Biochemist: The target is a winged helix-turn-helix domain-containing protein from Terriglobia: MSEEKRNWREDLKIFRERLGGLTEAKKALAKDQRDTTKAIQEALKEGPRTVPEISSLTKIPTQKVLWYIMAMKRYNKVAEAGQAGDYYRYQWKEASS

The starting design is an 88-residue minibinder: SKELFNRLFDTLLEIADKVPDKEVSSLLKEAIREFKALAENGVESPEGVVESAAEFMLRFLIVNGGSEELLEQVAKAFHEYKEEEAAQ

Predicted complex (target, then binder):
């Protein structure tokens, strides 16, 4: 069956609705944000790690790990520390280090 | 297919390059490359990665003030990928 042309507007609408719902749920869970941040920080405690390694150590899905890593990079909490094949390694930026 | 997957991710990288805020552009490109690597190394399925990357990019653009034009380009790229994959 042929698909309707220009259905990308419907895809965008669906994504916006999902993002709105996800945003509200995450806003209600300040504890979840603190726990996620602590878990990622702990996973980086012994040295730089890739996203899959962080995900494995924390049991946090890779997409959520990536979201937090990019947010933390933007606020200078995390930085790149080289590459492992196709993956960047990320390190925690400590003020005392 | 692998060709469709690669073409989608190249398109997402091109859209990220259009972002005026160079910090946001750089973070988007980094994230897109990380998503691609997850699929290429078998950590995640290609289908799950494609949807996750598109959602990530839309969410990141919305939060960081991306233009409606850029949001539409991402949605269009994802839609075209789905149409072409379904036709195979």
């Amino acid at each position: 069956m042929s698909e309707e042309k220009r259905n990308w507007r419907e895809d965008l609408k669906i994504f916006r609705e999902r993002l709105g719902g996800l945003t509200e749920a995450k806003k209600a869970l300040a504890k979840d944000q603190r726990d996620t941040t602590k878990a990622i920080q702990e996973a980086l405690k012994e040295g730089p790690r890739t996203v899959p390694e962080i995900s494995s150590l924390t049991k946090i899905p890779t997409q959520k790990v990536l979201w937090y890593i990019m947010a933390m990079k933007r606020y200078n909490k995390v930085a790149e520390a080289g590459q492992a094949g196709d993956y960047y390694r990320y390190q925690w930026k400590e003020a005392s280090s | 297919s692998k060709e469709l997957f690669n073409r989608l991710f190249d398109t997402l990288l091109e859209i990220a390059d259009k972002v005026p805020d160079k910090e946001v552009s750089s973070l988007l490109k980094e994230a897109i490359r990380e998503f691609k690597a997850l699929a290429e190394n078998g950590v995640e399925s290609p289908e799950g990665v494609v949807e996750s990357a598109a959602e990530f990019m839309l969410r990141f653009l919305i939060v960081n003030g991306g233009s409606e034009e850029l949001l539409e380009q991402v949605a269009k790229a994802f839609h075209e990928y789905k149409e072409e994959e379904a036709a195979q």

How does it sit?

Structural biologist: Binder helix 2 runs from the target's Arg74 and Met70 across Leu66 to Tyr87 and Tyr88. Helix 3 covers the target's Gln63 and Trp67, and helix 4 lies against its Trp8, Leu12 and Phe15. All structures and outcomes here are computed, with binding predicted from a modelled interface rather than measured. Each trial mutates the running best binder and is compared with it.

Biochemist: What happens with Phe56Ile, Leu71Lys and Glu72Ser?

Structural biologist: The variant is predicted to bind much more weakly. Originally, Phe56 in helix 3 rests on the target's Trp67 and Met70, while Leu71 and Glu72 in helix 4 meet its Leu12 and Trp8. No reliable pose emerges afterwards. Isoleucine may cover that patch less well than an aromatic ring, but the mutations cannot be separated.

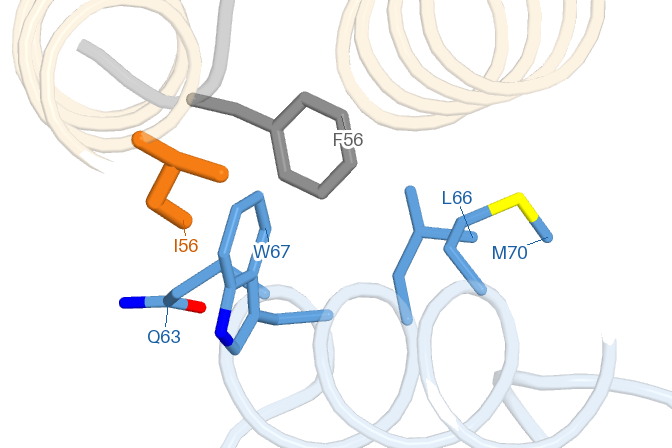
Phe56Ile beside the target's Trp67 and Met70, with the old side chain gray, the new one orange and target residues blue. Each close-up shows one of several predicted models, with close polar atoms joined by dashes; a bond that most other predictions lack is treated as absent in the text.

Biochemist: And Asp21Trp with Ala75Phe?

Structural biologist: The calculation disfavors them. Asp21, in a loop, grazes the target's Arg74, and Ala75 in helix 4 sits against its Leu12. Either large ring might crowd its surroundings, though the variant's placement is too uncertain to tell.

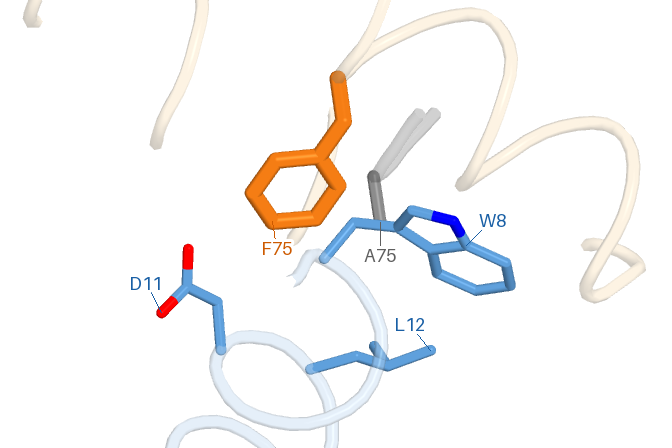
Ala75Phe with the target's Trp8, Asp11 and Leu12.

Biochemist: What about Glu34Leu and Phe56Met?

Structural biologist: The predicted effect is strongly negative. Glu34 in helix 2 touches the target's Leu66 and hydrogen-bonds to its Tyr88 backbone, a bond leucine's side chain cannot make. Position 56 also loses its ring. Either could matter, and the model finds no convincing arrangement.

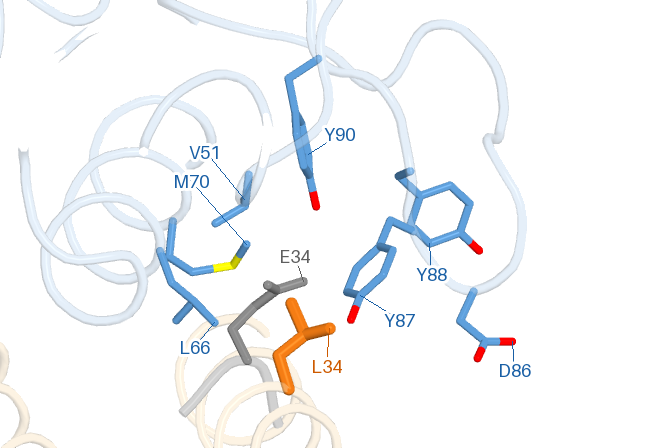
Glu34Leu near the target's Leu66 and Tyr88.

Biochemist: Glu34Gln together with Glu51Arg?

Structural biologist: This pair ranks higher and becomes the running best. Gln34 keeps the contact with the target's Leu66 but lacks the Tyr88 bond. In helix 3, Glu51's salt bridge to the target's Arg18 goes, and Arg51 finds no lasting partner. These losses don't explain the gain.

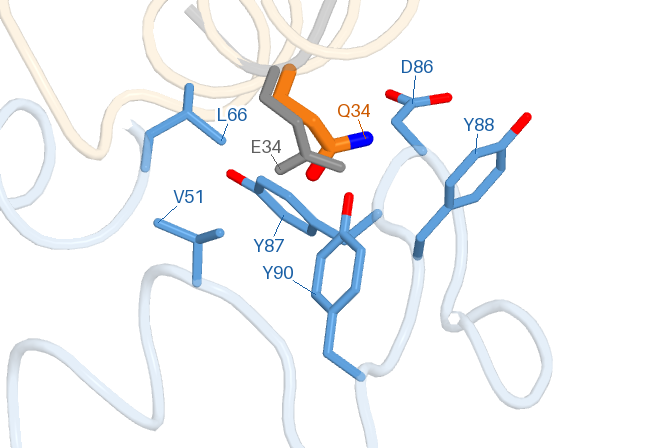
Glu34Gln with the target's Leu66, Asp86 and Tyr88.

Biochemist: How do Phe56Met and Glu68Asp fare?

Structural biologist: They are predicted to be highly deleterious. Met56 still reaches the target's Trp67 but no longer its Met70. In helix 4, the shorter Asp68 drops the salt bridge to the target's Arg16, and binder Val43 also leaves the target's Pro52. Every replacement of Phe56 has fared badly, suggesting the ring matters, though none comes alone.

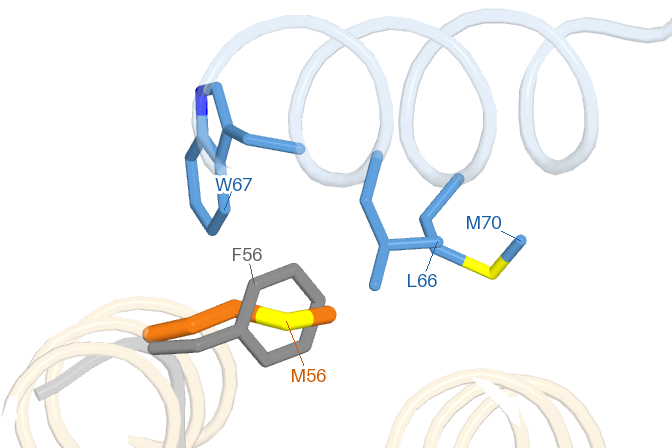
Phe56Met against the target's Leu66, Trp67 and Met70.

Biochemist: What do Phe35His and Leu71Gln do?

Structural biologist: Predicted binding weakens. Phe35 in helix 2 spans the target's Gln63 and Leu66, whereas the smaller, more polar histidine keeps only Leu66. Gln71 trades the target's Leu12 for a hydrogen bond to its Arg16. Binder Gln34 gains the bond to target Tyr88, but binder Glu23 and Leu27 lose the target's Arg74 and Met70, respectively. Helix 2 may be less well seated.

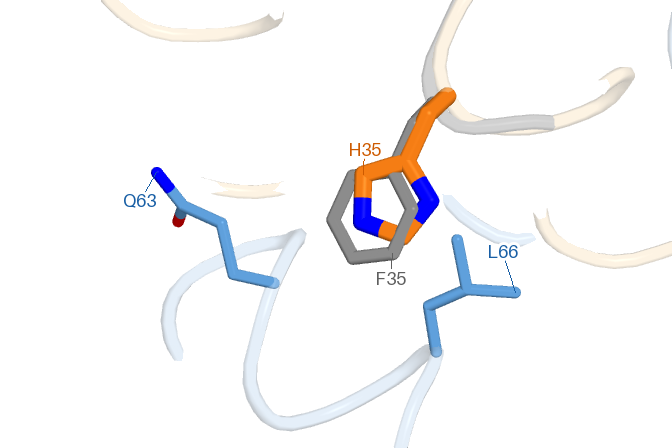
Phe35His beside the target's Gln63 and Leu66.

Biochemist: And Arg59Lys, Leu71Lys and Glu80Asp?

Structural biologist: The calculation favors the combination, which is carried forward. In helix 3, Lys59 stays on the target's Trp67 but gives up arginine's contact with its Leu19. Lys71 leaves the target's Leu12, and position 80 in helix 4 has no steady partner either way. Binder Phe56 now also reaches the target's Leu66, which may help. Evidently Lys71, shared with the first trial, can be tolerated.

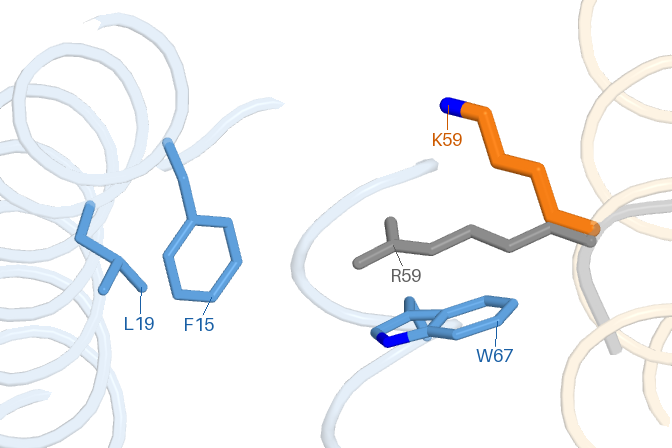
Arg59Lys with the target's Phe15, Leu19 and Trp67.

Biochemist: What comes of Glu23Met and Glu44Lys?

Structural biologist: That design ranks lower. Position 23 in helix 2 only brushes the target's Arg74, before and after. Loop residue Glu44 hydrogen-bonds to the target's Thr62, while Lys44 merely skims Thr62 and Gln63. Lysine's side chain cannot accept a hydrogen bond, a plausible part of the cost.

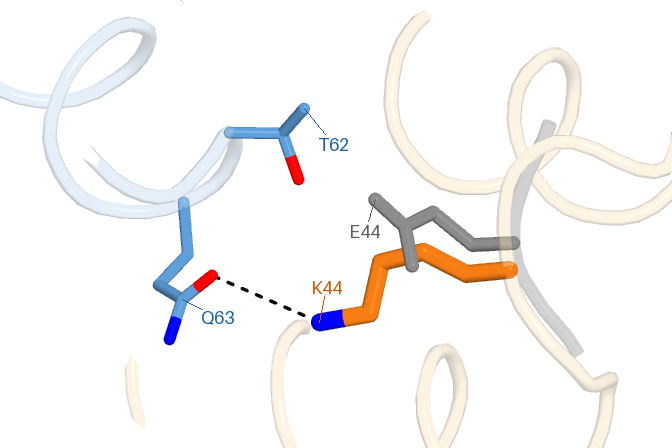
Glu44Lys near the target's Thr62 and Gln63, with the old binder laid onto the new pose.

Biochemist: Ala31Val with Phe60Trp?

Structural biologist: Much weaker binding is predicted. Ala31 in helix 2 nestles against the target's Leu66 and Met70, and Phe60 in helix 3 against its Trp67 and Met70. Both replacements add bulk around that methionine, so crowding is possible, but there is no trustworthy pose to check.

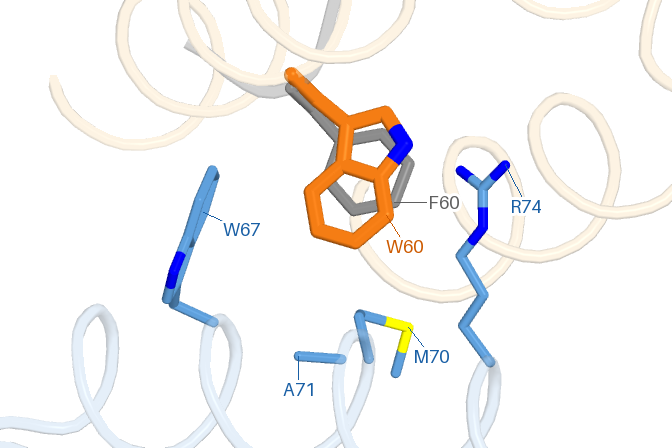
Phe60Trp near the target's Trp67 and Met70, with the variant laid onto the earlier design's pose.

Biochemist: What about Glu23Phe, Glu30Asp and Lys59Arg?

Structural biologist: They are heavily disfavored by the calculation. Phe23 settles against the target's Arg74, and Arg59 keeps its Trp67. In helix 2, Asp30 retains the salt bridge to the target's Lys73 and contact with Tyr88, but loses Met70 and the hydrogen bond to Tyr90. The pose shifts, pulling binder Phe35, Leu38 and Phe56 off the target's Gln63, Pro52 and Leu66, respectively. Aspartate may be too short here, though it isn't tested alone.

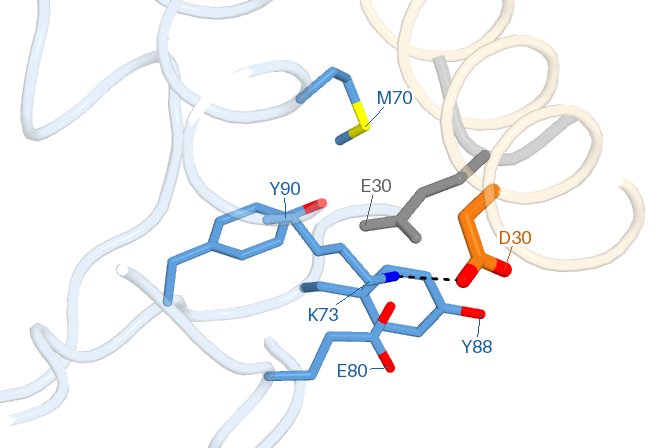
Glu30Asp among the target's Met70, Lys73, Tyr88 and Tyr90.

Biochemist: And Leu27Lys, Ala37Met and Val63Leu?

Structural biologist: These rank far lower. In helix 2, Leu27 lies across the target's Met70, Lys73 and Arg74, and Ala37 against its Asp86 and Tyr87. Val63 in helix 3 touches its Trp67. Lysine could be repelled by those positive neighbors, and the other mutations add bulk, but the complex is too uncertain to assign a cause.

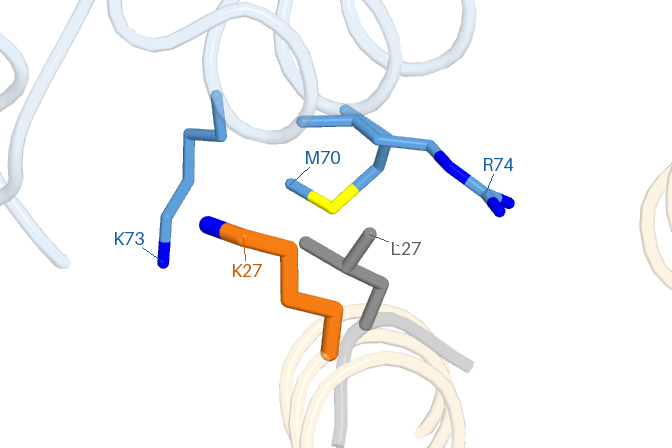
Leu27Lys near the target's Met70, Lys73 and Arg74, with the variant laid onto the earlier design's pose.

Biochemist: How about Ala31Ser and Asn64Met?

Structural biologist: The predicted effect is large and negative. The polar Ser31 hardly meets the target's Leu66 and Met70, where alanine fits closely. In helix 3, Met64 touches the target's Arg74 without asparagine's hydrogen bond. Binder Phe56 also loses target Met70, and a new backbone bond from binder Ser52 to target Gln63 apparently cannot compensate.

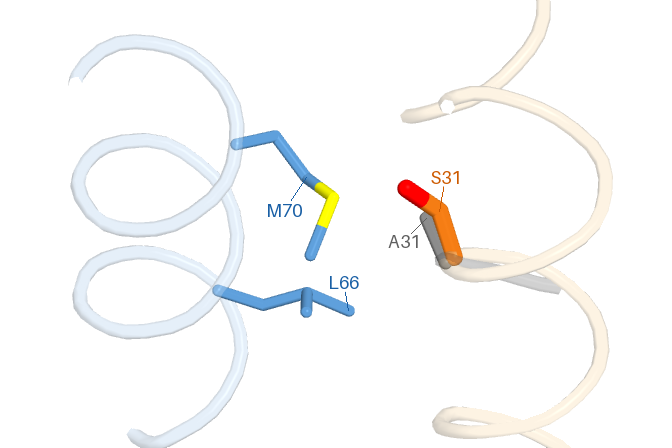
Ala31Ser beside the target's Leu66 and Met70.

Biochemist: What does Asn41Phe do?

Structural biologist: By itself, it is predicted to weaken binding greatly. Asn41 in helix 2 leans on the target's Tyr87, while phenylalanine meets Asp86 instead. Binder Ser52 gains a hydrogen bond to target Gln63, but Phe56 loses target Leu66. A bulky nonpolar ring probably suits this acidic neighbor poorly.

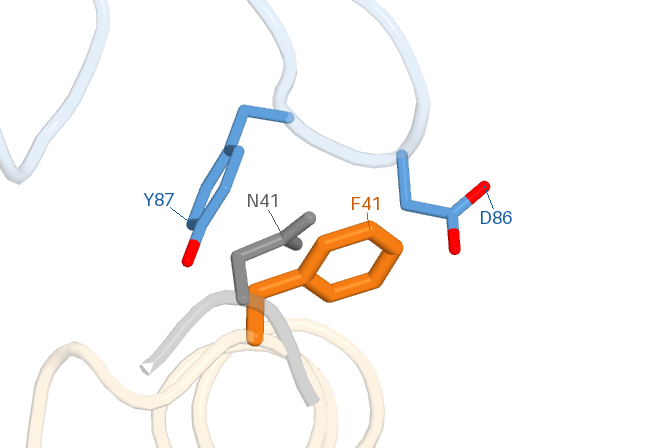
Asn41Phe with the target's Asp86 and Tyr87.

Biochemist: And Val43Glu?

Structural biologist: It is predicted to be beneficial and joins the running best. This loop valine sits at the fringe of the target's Pro52, Thr62 and Tyr87, whereas the longer glutamate rests against Pro52. Binder Gln34 gains a hydrogen bond to the target's Asp86 backbone. These additions seem to outweigh Phe56 losing target Leu66.

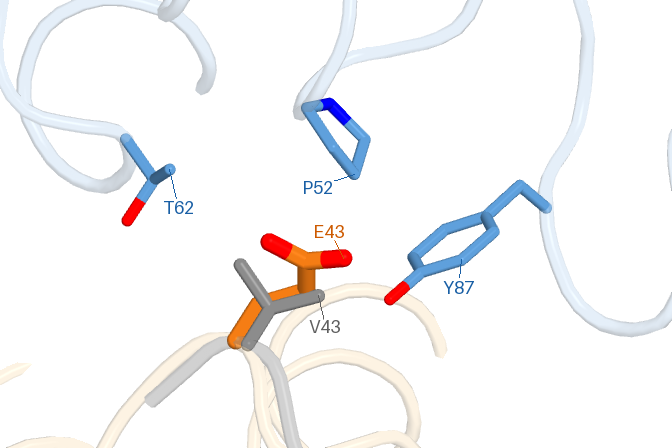
Val43Glu near the target's Pro52, Thr62 and Tyr87.

Biochemist: Glu30Trp with Ala31Val?

Structural biologist: The variant ranks much lower, and cannot be placed reliably. Tryptophan cannot reproduce Glu30's salt bridge to the target's Lys73, and valine again enlarges the small residue facing its Leu66 and Met70. Either could be responsible.

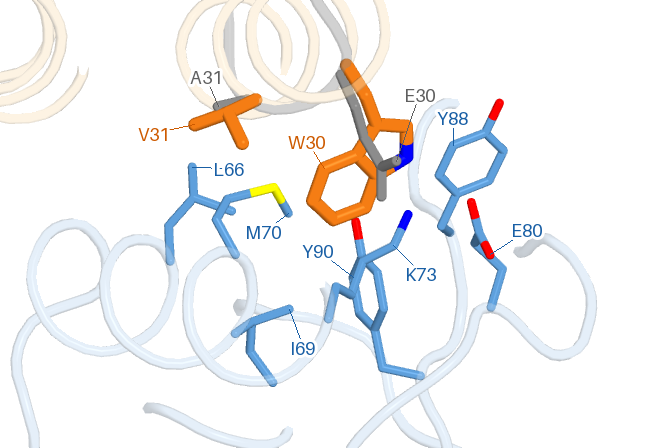
Glu30Trp and Ala31Val near the target's Leu66, Met70, Lys73 and Tyr90, with the variant laid onto the earlier design's pose.

Biochemist: What about Ala54Lys and Asp80Glu?

Structural biologist: Tighter binding is predicted, so both are kept. Neither position, in helices 3 and 4 respectively, holds a target contact before or after. Binder Ser52 gains contact and a backbone hydrogen bond with the target's Gln63, and Phe56 regains its Leu66, so any benefit is presumably indirect.

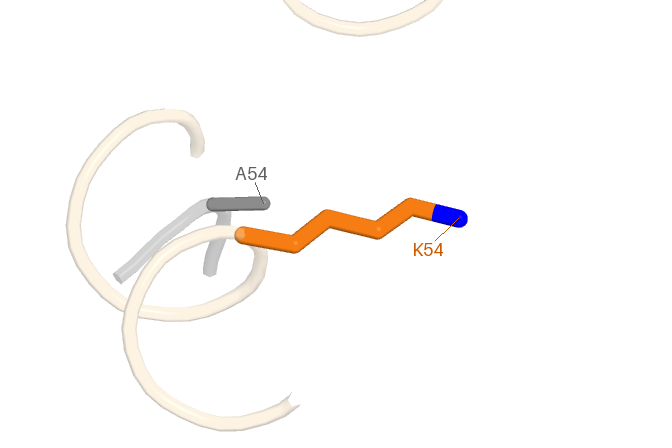
Ala54Lys, with no target residue close enough to be drawn.

Biochemist: And Pro46Arg with Ser52Ala?

Structural biologist: These helix 3 mutations are predicted to be roughly neutral, leaving the running best unchanged. Position 46 stays clear of the target. Ala52 still touches the target's Gln63 without the backbone hydrogen bond, suggesting that bond is dispensable.

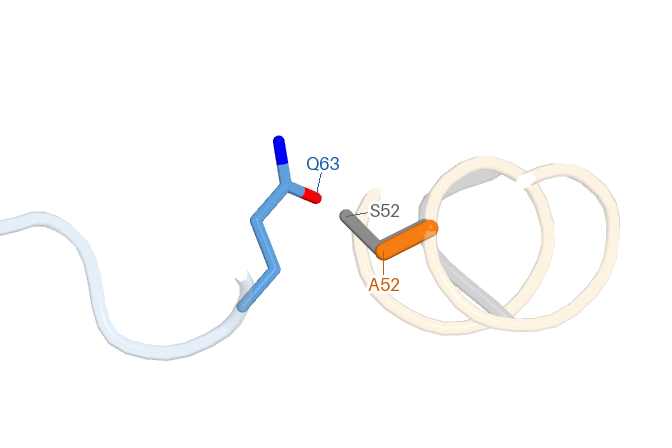
Ser52Ala beside the target's Gln63.

Biochemist: Which design comes out best overall?

Structural biologist: The one carrying Glu34Gln, Val43Glu, Glu51Arg, Ala54Lys, Arg59Lys and Leu71Lys. It ranks far above the start, with a confidently predicted interface: SKELFNRLFDTLLEIADKVPDKEVSSLLKEAIRQFKALAENGEESPEGVVRSAKEFMLKFLIVNGGSEELKEQVAKAFHEYKEEEAAQ

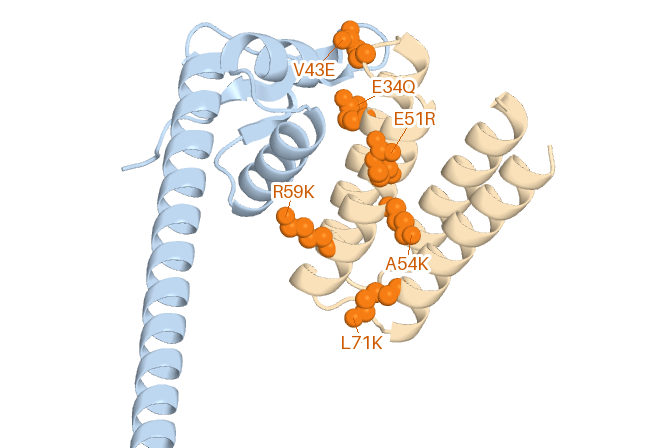
The whole final complex, with the target pale blue, the binder pale orange and side chains differing from the start as orange spheres.

Biochemist: So what does this target want from a binder?

Structural biologist: The predictions favor helices 2 and 3 covering the target's Leu66, Trp67 and Met70, while helix 4's original contacts appear expendable. On the binder, that means phenylalanines at 35, 56 and 60, nonpolar Leu27, Leu38 and Val63, and small alanines at 31 and 37.

Around that core they favor polar side chains of the right reach: Glu30 for the target's Lys73 and Tyr90, Gln34 for its Asp86 and Tyr88 backbone, Glu44 for its Thr62 and Asn64 for its Arg74. Binder Glu43 suits the target's Pro52, and Asn41 its Tyr87.

They argue against phenylalanine at 41 and, less certainly because those mutations come in combinations, against replacing Phe56, shortening Glu30, adding bulk near the target's Met70, or putting lysine at binder positions 27 or 44.